# Side-chain requirements at an antibody interface with a DUF2185 protein

The site on this DUF2185 domain-containing protein from Bacillaceae mixes nonpolar side chains with acidic residues and glycine-rich stretches of backbone. An antibody Fv has to cover the nonpolar surface while compensating the polar groups that lose water in the process. All structures and binding outcomes described here come from computation, and none has been measured.

Target sequence: MGNANWKQNQQGGYLSYHINVTYLGNEEPKYHVLKNPDGDGWVIGVFNSLIGGEYVPLEETGEELMIFPTVEEAKNYIDVK

Starting Fv: VH: QVQLQESGPGLVKPSETLSLTCTVSGFSVSEASLHWVRQAPGKGLEWLGVIYTDGNTHYNTPFTSRLTISVDTSKNQFSLKLSSVTAADTAVYYCARFYFFALDHWGQGTLVTVSS VL: EIVLTQSPDFQSVTPKEKVTITCRASQSVLKFLHWYQQKPDQSPKLLIKHGYILKSGIPSRFSGSGSGTDFTLTINSLEAEDAATYYCQQLYTAQSTFGQGTKLEIK

Predicted complex (target, then binder):
Amino acid sequence: MGNANWKQNQQGGYLSYHINVTYLGNEEPKYHVLKNPDGDGWVIGVFNSLIGGEYVPLEETGEELMIFPTVEEAKNYIDVK
Amino acid sequence: QVQLQESGPGLVKPSETLSLTCTVSGFSVSEASLHWVRQAPGKGLEWLGVIYTDGNTHYNTPFTSRLTISVDTSKNQFSLKLSSVTAADTAVYYCARFYFFALDHWGQGTLVTVSS
Amino acid sequence: EIVLTQSPDFQSVTPKEKVTITCRASQSVLKFLHWYQQKPDQSPKLLIKHGYILKSGIPSRFSGSGSGTDFTLTINSLEAEDAATYYCQQLYTAQSTFGQGTKLEIK
């Protein structure tokens, strides 16, 4: 289920309903692709159960926020991992 | 635009319950967690607690027996109740939205004075 | 409880100078450390999140760095409007804490 696997929320971001984590007995979307609230482009949040199930910035190379020019590039980054 | 507004009585008597409402606009209460923070006059910020999008809460340890944070989705409002107040609970009370890692929007604050 | 200790408590500064404020955590908070500005009689305003991410609308003279236990907020060329109290906050554990604050005044 390609693009149907990402479902848009009311804020215009996308949740990965095809890639989940278990939290408190429920499945939660692992990734949140959203327009960068602090600049241009799109960013990826990853579910963090340590702080009550909040999304935190995905940082694969340490101290750099990953920013994608388009929502499709952000989604594809997750879908091909 | 995201806005938060605290409201409630400005004066509360000792031993009674402090009750505040945070009315939000520009986002649904189901889409972001909400934190309560207070600041005694001339003092620093003190974190009180959070209610998450799933309705679970976590309270700062000294307040676990006195604090209740809740949400009313039909009114797009959050609430705070602090029981058994003393003069030490006199402070400006803020509600603040957690979104993508931090408290990105704060209400203007409301002063609550605990006095006979 | 994770204690955040800011330094200095107070600093009187001249416009155009570089100002550095530090925040030290009693144990590692990774990069879950955020900076807020509070002007007199106003609510706090988010400046920097996750150690280094500048909030939309905040002037580029503000920057943040650090990870683990030691974090720095820098104002590269101070402006008069930057006179305020600055707080760090950790959101690494469910029980969040703030630093005690750093007050900056214009000389």

Binder residues carry the prefix H: (heavy chain) or L: (light chain), and target residues have no prefix. Numbering is sequential along each chain.

## CDR-H3 and the edge of CDR-L2

The first candidate carries H:F100→L in CDR-H3, where the phenylalanine lies across a nonpolar patch formed by L34, P37, V43, I44 and G45. Predicted binding is weaker than for the starting design, which remains the lead. No reliable bound arrangement emerges. Leucine is also hydrophobic, so the position probably depends on shape as well as nonpolar character.

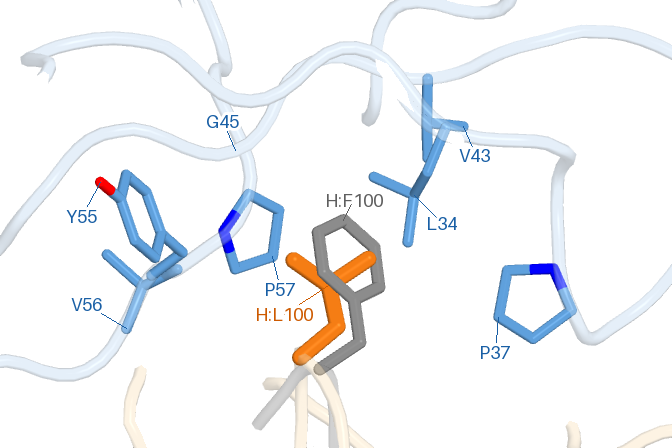
H:F100→L near L34, P37, V43 and G45, with the old side chain in gray, the new one in orange and target residues in blue. In every panel, a dashed line is a polar contact in that particular model; the text counts only contacts that most of the models share.

L:L54→I alters a CDR-L2 residue that only grazes D38. The mutation is predicted to be tolerated, with essentially no change, and is not carried forward. Isoleucine makes the same marginal contact, as might be expected of a similarly sized residue at the rim.

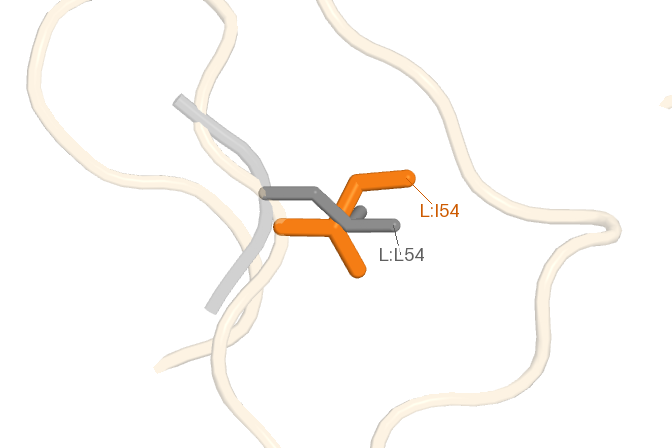
L:L54→I, with no target residue near enough to be drawn.

## Around E54 and the nonpolar patch

The next candidate combines H:S33→K with L:Y52→W. The CDR-H1 serine hydrogen-bonds to E54, while the CDR-L2 tyrosine rests against E59 and E64 and hydrogen-bonds to E59 and the L65 backbone. This candidate is expected to be a weaker binder and is set aside. Its modelled complex is too uncertain to interpret. Either larger side chain could disrupt a closely fitted hydrogen bond, and their effects cannot be separated.

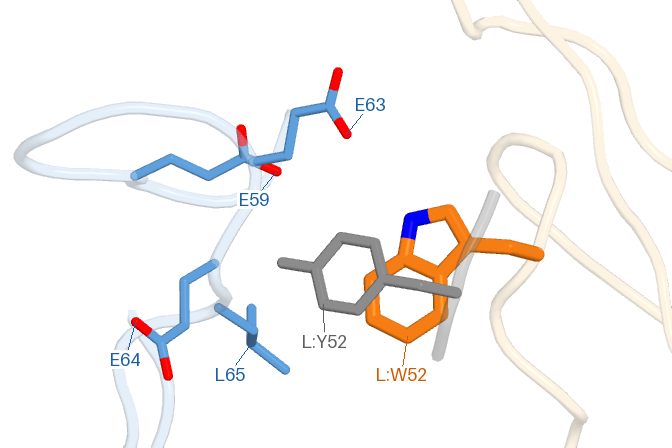
L:Y52→W beside E59, E63, E64 and L65.

H:S33→R replaces the same serine, the partner of E54, with no accompanying mutation. It is predicted to be damaging, and the lead is unchanged. The Fv cannot be placed on the target with confidence. Although arginine could in principle pair with glutamate, there may be too little room here for a long side chain.

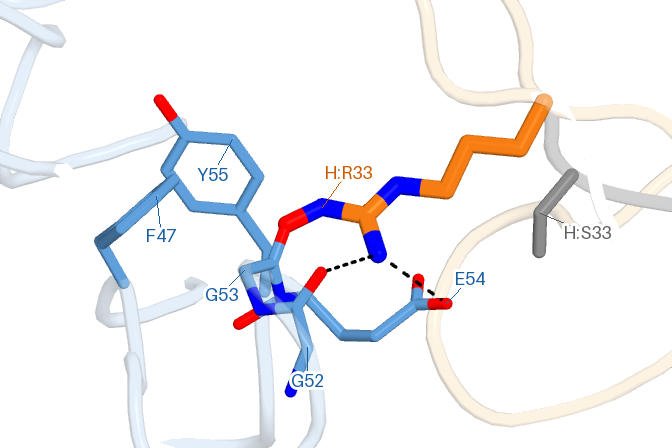
H:S33→R with F47, G52, G53, E54 and Y55.

H:F98→Y and H:F100→I together change the CDR-H3 rings that contact E54 and the nonpolar patch, respectively. Predicted binding is weaker, so the pair is dropped. No dependable structure results. Isoleucine may fit the patch poorly, but this candidate alone cannot assign the loss to either mutation.

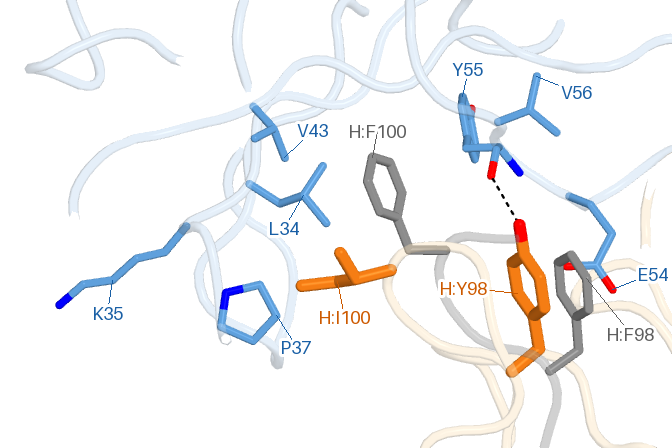
H:F98→Y and H:F100→I among L34, P37, V43, E54 and Y55.

Another candidate pairs H:F98→Y with H:F100→V, again replacing the rings against E54 and the patch. It is expected to be a stronger binder and becomes the current lead. H:Y98 keeps the E54 contact and adds a hydrogen bond to the Y55 backbone. H:V100 covers only L34 and P37, while neighbouring H:F101 takes over V43 and G45. Elsewhere, H:Y52 reaches G53 and L:K31 loses its bond to the G62 backbone.

Only valine in place of isoleucine distinguishes this candidate from the previous one, suggesting that the smaller residue shares the patch more easily with H:F101. Whether valine itself improves on phenylalanine is not established.

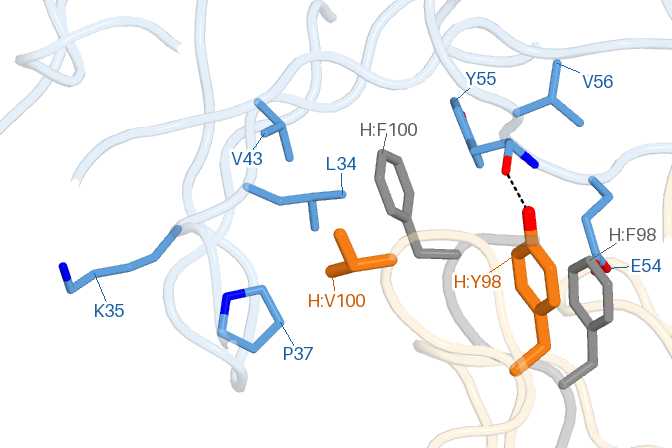
H:F98→Y and H:F100→V among L34, P37, V43, E54 and Y55.

H:Y99→F removes the hydroxyl from a CDR-H3 ring that sits against Q11 and L34. Predicted binding is much weaker, and tyrosine stays. The complex is no longer well defined. This tyrosine hydrogen-bonds to Q11 in the starting design, hinting at a polar role, but that bond is absent from the current lead, so the contacts do not explain so large a loss.

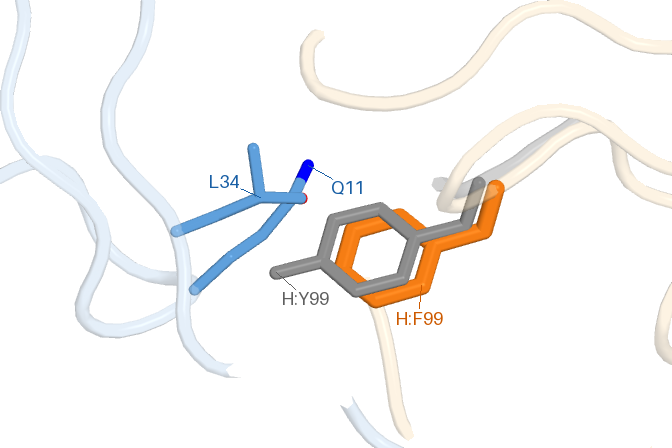
H:Y99→F next to Q11 and L34.

## The target segment from I51 to E59

In CDR-L1, L:F32→R replaces a ring that touches P57. The mutation is predicted to be advantageous and joins the current lead. Arginine lies along V56 and P57 and forms a salt bridge with E59. It probably suits this boundary because its aliphatic stem covers nonpolar surface while its charged tip reaches the carboxylate.

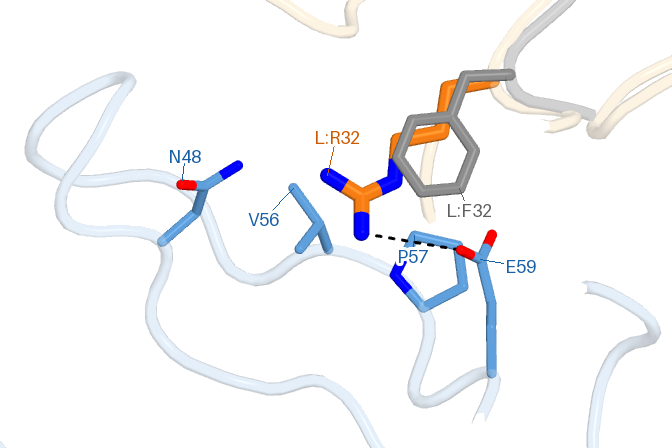
L:F32→R with N48, V56, P57 and E59.

H:Y52→L is combined with L:A94→F. The CDR-H2 tyrosine covers G52, G53 and E54, and the CDR-L3 alanine touches I51. The candidate is expected to be a weaker binder and is not kept. Leucine spans I51 through E54, phenylalanine meets I51 and E54, and H:T53 and H:H58 gain hydrogen bonds to the target backbone. However, H:E31 loses its bond to the Q10 backbone, H:N56 leaves L24 and H:V100 leaves L34. The local gains may come at the cost of fit elsewhere, though neither mutation can be singled out.

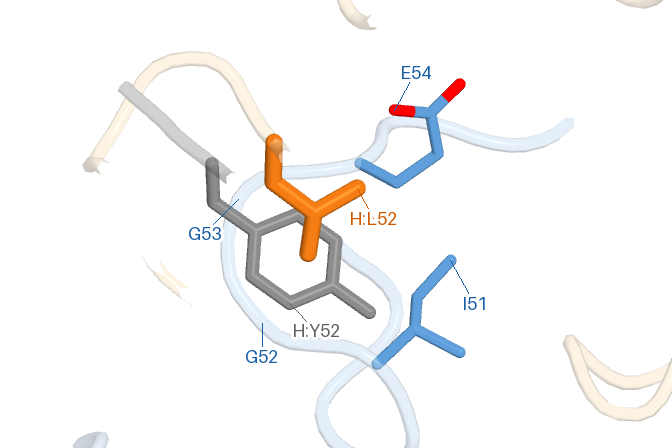
H:Y52→L against I51, G52, G53 and E54.

L:R32→N shortens the side chain that contacts V56 and P57 and pairs with E59. Predicted binding is weaker, and arginine is retained. Asparagine only brushes P57 and E59, while elsewhere L:K55 gains contact with D38 and H:N56 loses L24. The neutral amide appears to lack both the reach and the charge for this position.

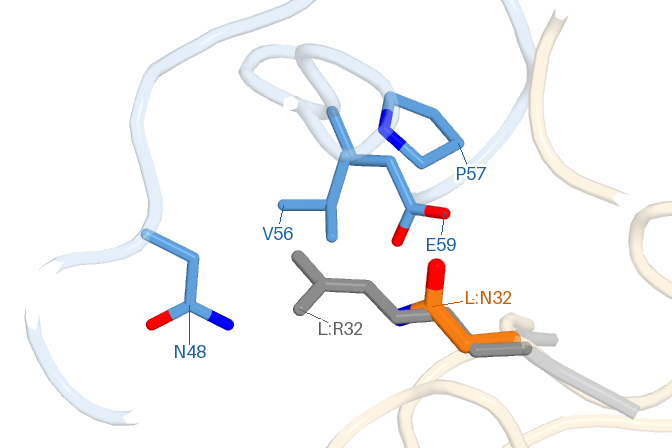
L:R32→N with N48, V56, P57 and E59.

L:R32→S puts a still smaller residue in place of the arginine spanning V56, P57 and E59. This mutation is predicted to be damaging and is discarded. Serine makes no persistent contact with the target, supporting the inference that polarity alone is insufficient.

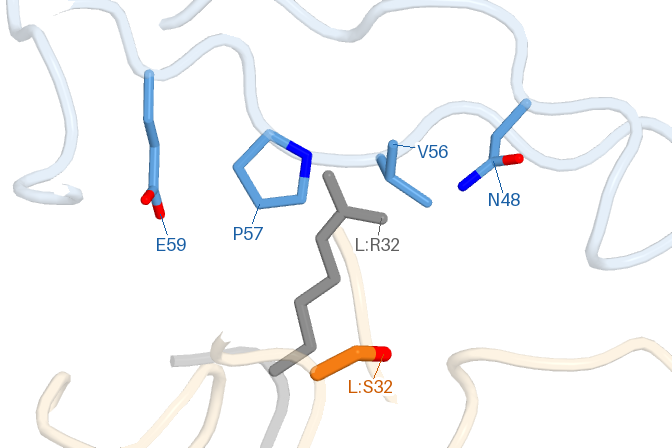
L:R32→S with N48, V56, P57 and E59.

H:D54→N changes a CDR-H2 aspartate that lies close to the likewise negative E28. Predicted binding is stronger, and this candidate becomes the current lead. Asparagine hydrogen-bonds to the G52 backbone, and H:Y52 gains contact with I51, although H:N56 loses L24. The amide probably helps by relieving repulsion and supplying a hydrogen-bond donor at almost the same size.

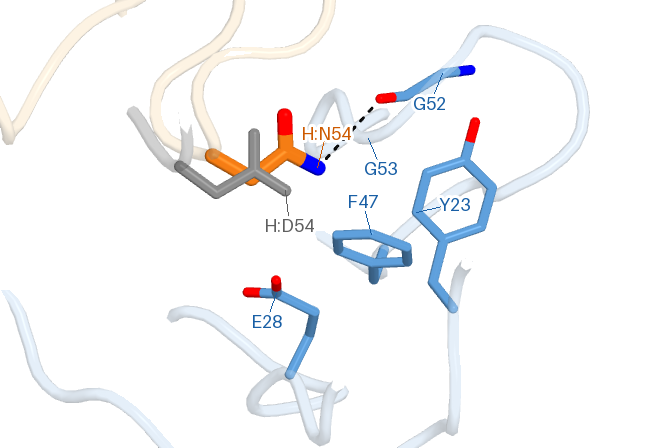
H:D54→N near Y23, E28, F47, G52 and G53.

## CDR-H1 and CDR-L1

H:E31→R and H:S33→D are introduced together. The glutamate contacts N9, Q10 and Q11 and hydrogen-bonds to the backbone of Q10 and Q11, while the serine bonds to E54. The pair is predicted to be damaging, leaving the current lead in place. Arginine retains only Q11, aspartate places a negative charge against E54, and both H:R97 and H:Y99 lose interactions with Q11. Repulsion at E54 and erosion of the Q11 network are both plausible causes.

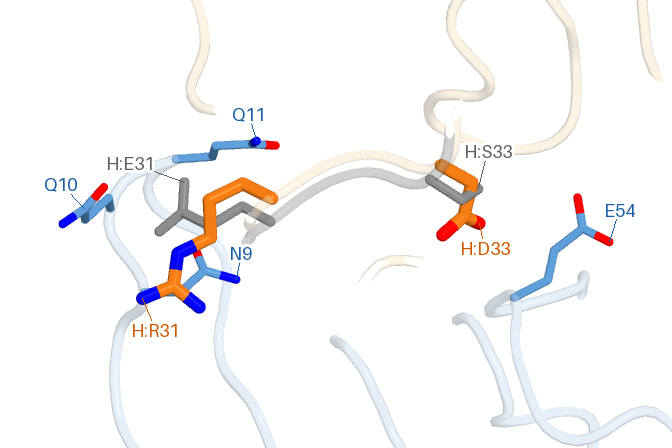
H:E31→R and H:S33→D with N9, Q10, Q11 and E54.

L:R32→F restores the starting residue where arginine contacts V56, P57 and E59. The candidate is expected to be a weaker binder, so arginine stays. Phenylalanine still covers V56 and P57 but cannot form the salt bridge. The H:N54 bond to G52 and the L:K31 contact with E64 also disappear. Together with the asparagine and serine candidates, this points to charge pairing with E59 as arginine's likely advantage.

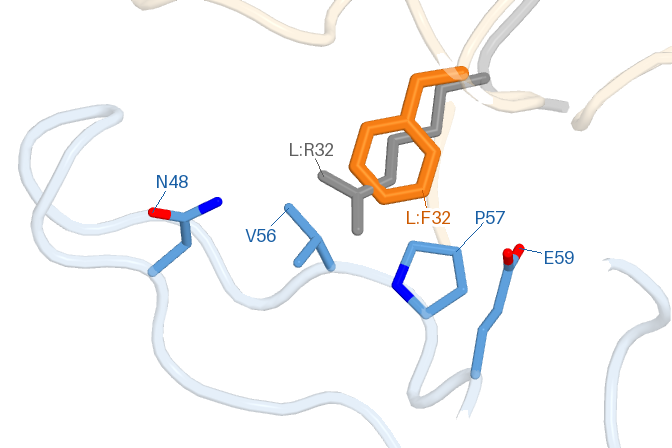
L:R32→F with N48, V56, P57 and E59.

## The acidic loops and the Y55 backbone

L:L54→Y introduces an aromatic ring where leucine makes only glancing contact with D38. Predicted binding is much weaker, and leucine is kept. Tyrosine also scarcely reaches D38, while L:Y52 gains a hydrogen bond to E64 and L:K31 loses contact with it. These small shifts do not account for the outcome. Since isoleucine is tolerated in the starting design, the bulkier ring may disturb CDR-L2 itself.

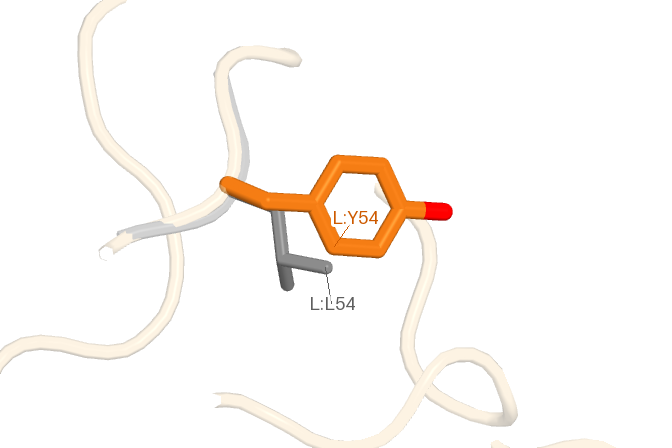
L:L54→Y, with no target residue near enough to be drawn.

H:Y98→F changes the CDR-H3 tyrosine that rests on E54 and bonds to the Y55 backbone. The mutation is predicted to be damaging and is not adopted. Phenylalanine preserves the E54 contact, and only the hydrogen bond is lost. This comparison isolates the hydroxyl and suggests that it contributes to the earlier gain made alongside H:V100.

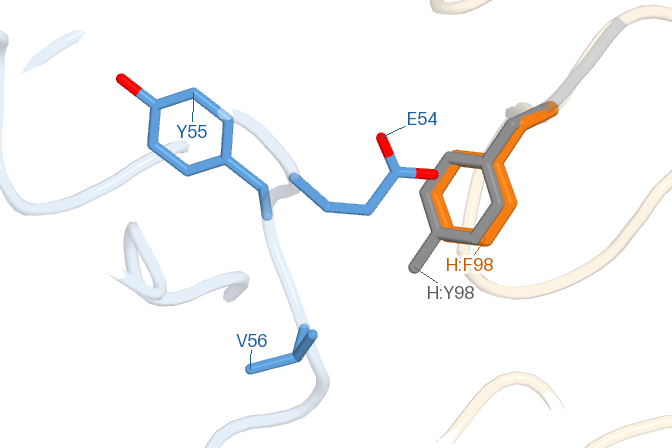
H:Y98→F beside E54, Y55 and V56.

L:K31→Y replaces a CDR-L1 lysine lying against E63 and E64. The candidate is expected to be a weaker binder, and the current lead stands. Tyrosine spreads over P57, E59 and G62 through L65, and H:F101 gains Y55, but the hydrogen bonds from L:H50 to E59 and from H:R97 to Q11 are lost. Broader contact apparently does not repay the loss of those bonds and of a positive charge beside an acidic loop.

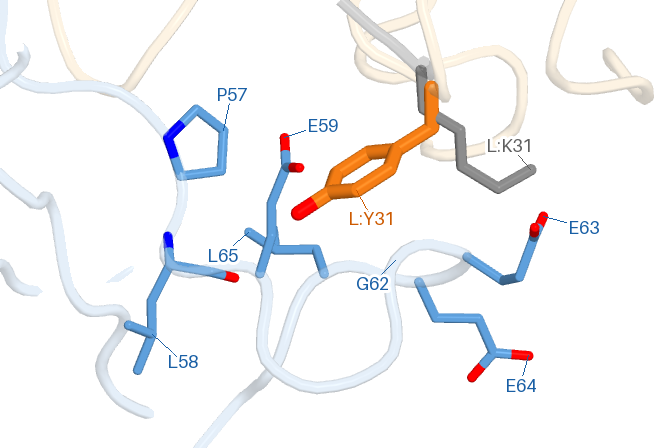
L:K31→Y among P57, E59, G62, E63, E64 and L65.

L:Y52→F alters the CDR-L2 tyrosine that leans on E64 and hydrogen-bonds to the L65 backbone. Predicted binding is weaker, so tyrosine is retained. Phenylalanine has no lasting contact with the target, although L:R32 gains a bond to the P57 backbone and L:K49 settles against D38. The hydroxyl probably anchors the ring to this loop.

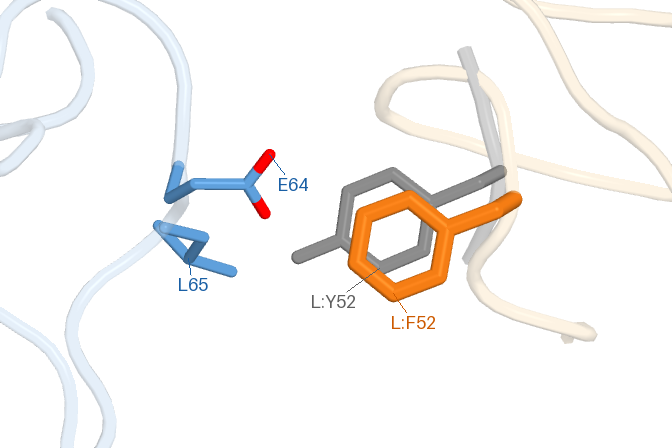
L:Y52→F next to E64 and L65.

## The interface as a whole

The best design carries H:D54→N, H:F98→Y, H:F100→V and L:F32→R. It is expected to be a much stronger binder than the starting Fv, and its interface is modelled with confidence.

Final Fv: VH: QVQLQESGPGLVKPSETLSLTCTVSGFSVSEASLHWVRQAPGKGLEWLGVIYTNGNTHYNTPFTSRLTISVDTSKNQFSLKLSSVTAADTAVYYCARYYVFALDHWGQGTLVTVSS VL: EIVLTQSPDFQSVTPKEKVTITCRASQSVLKRLHWYQQKPDQSPKLLIKHGYILKSGIPSRFSGSGSGTDFTLTINSLEAEDAATYYCQQLYTAQSTFGQGTKLEIK

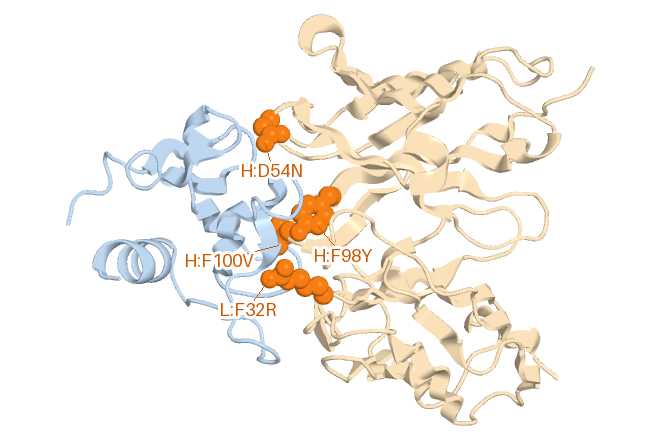
The whole final complex, with the target in pale blue, the binder in pale orange and side chains that differ from the start as orange spheres.

The predictions favor a closely fitted nonpolar core, with compact H:V100 on L34 and P37 and aromatic H:F101 across V43, G45, V56, P57 and L65. Around it, they favor tyrosine over phenylalanine at H:98 and L:52, where the hydroxyls meet target backbone, and especially at H:99, where the reason is less clear. The acidic surface is best matched by a long cation at L:32 reaching E59, lysine at L:31 beside E63 and E64, and a neutral amide at H:54 near E28. Small H:S33 serves E54, H:E31 holds the Q10 and Q11 backbone, and L:K49 and L:K55, which no candidate varies, pair with D38.

The predictions disfavor short or uncharged replacements at L:32, a bulky ring at L:54 or L:31, and leucine or isoleucine at H:100. Every candidate with a charged residue at H:33 also fares worse, although only arginine is tested alone. Positive charge is thus favored on this acidic target where it appears to have room and reach, and extra contact area is a poor trade when it displaces established hydrogen bonds.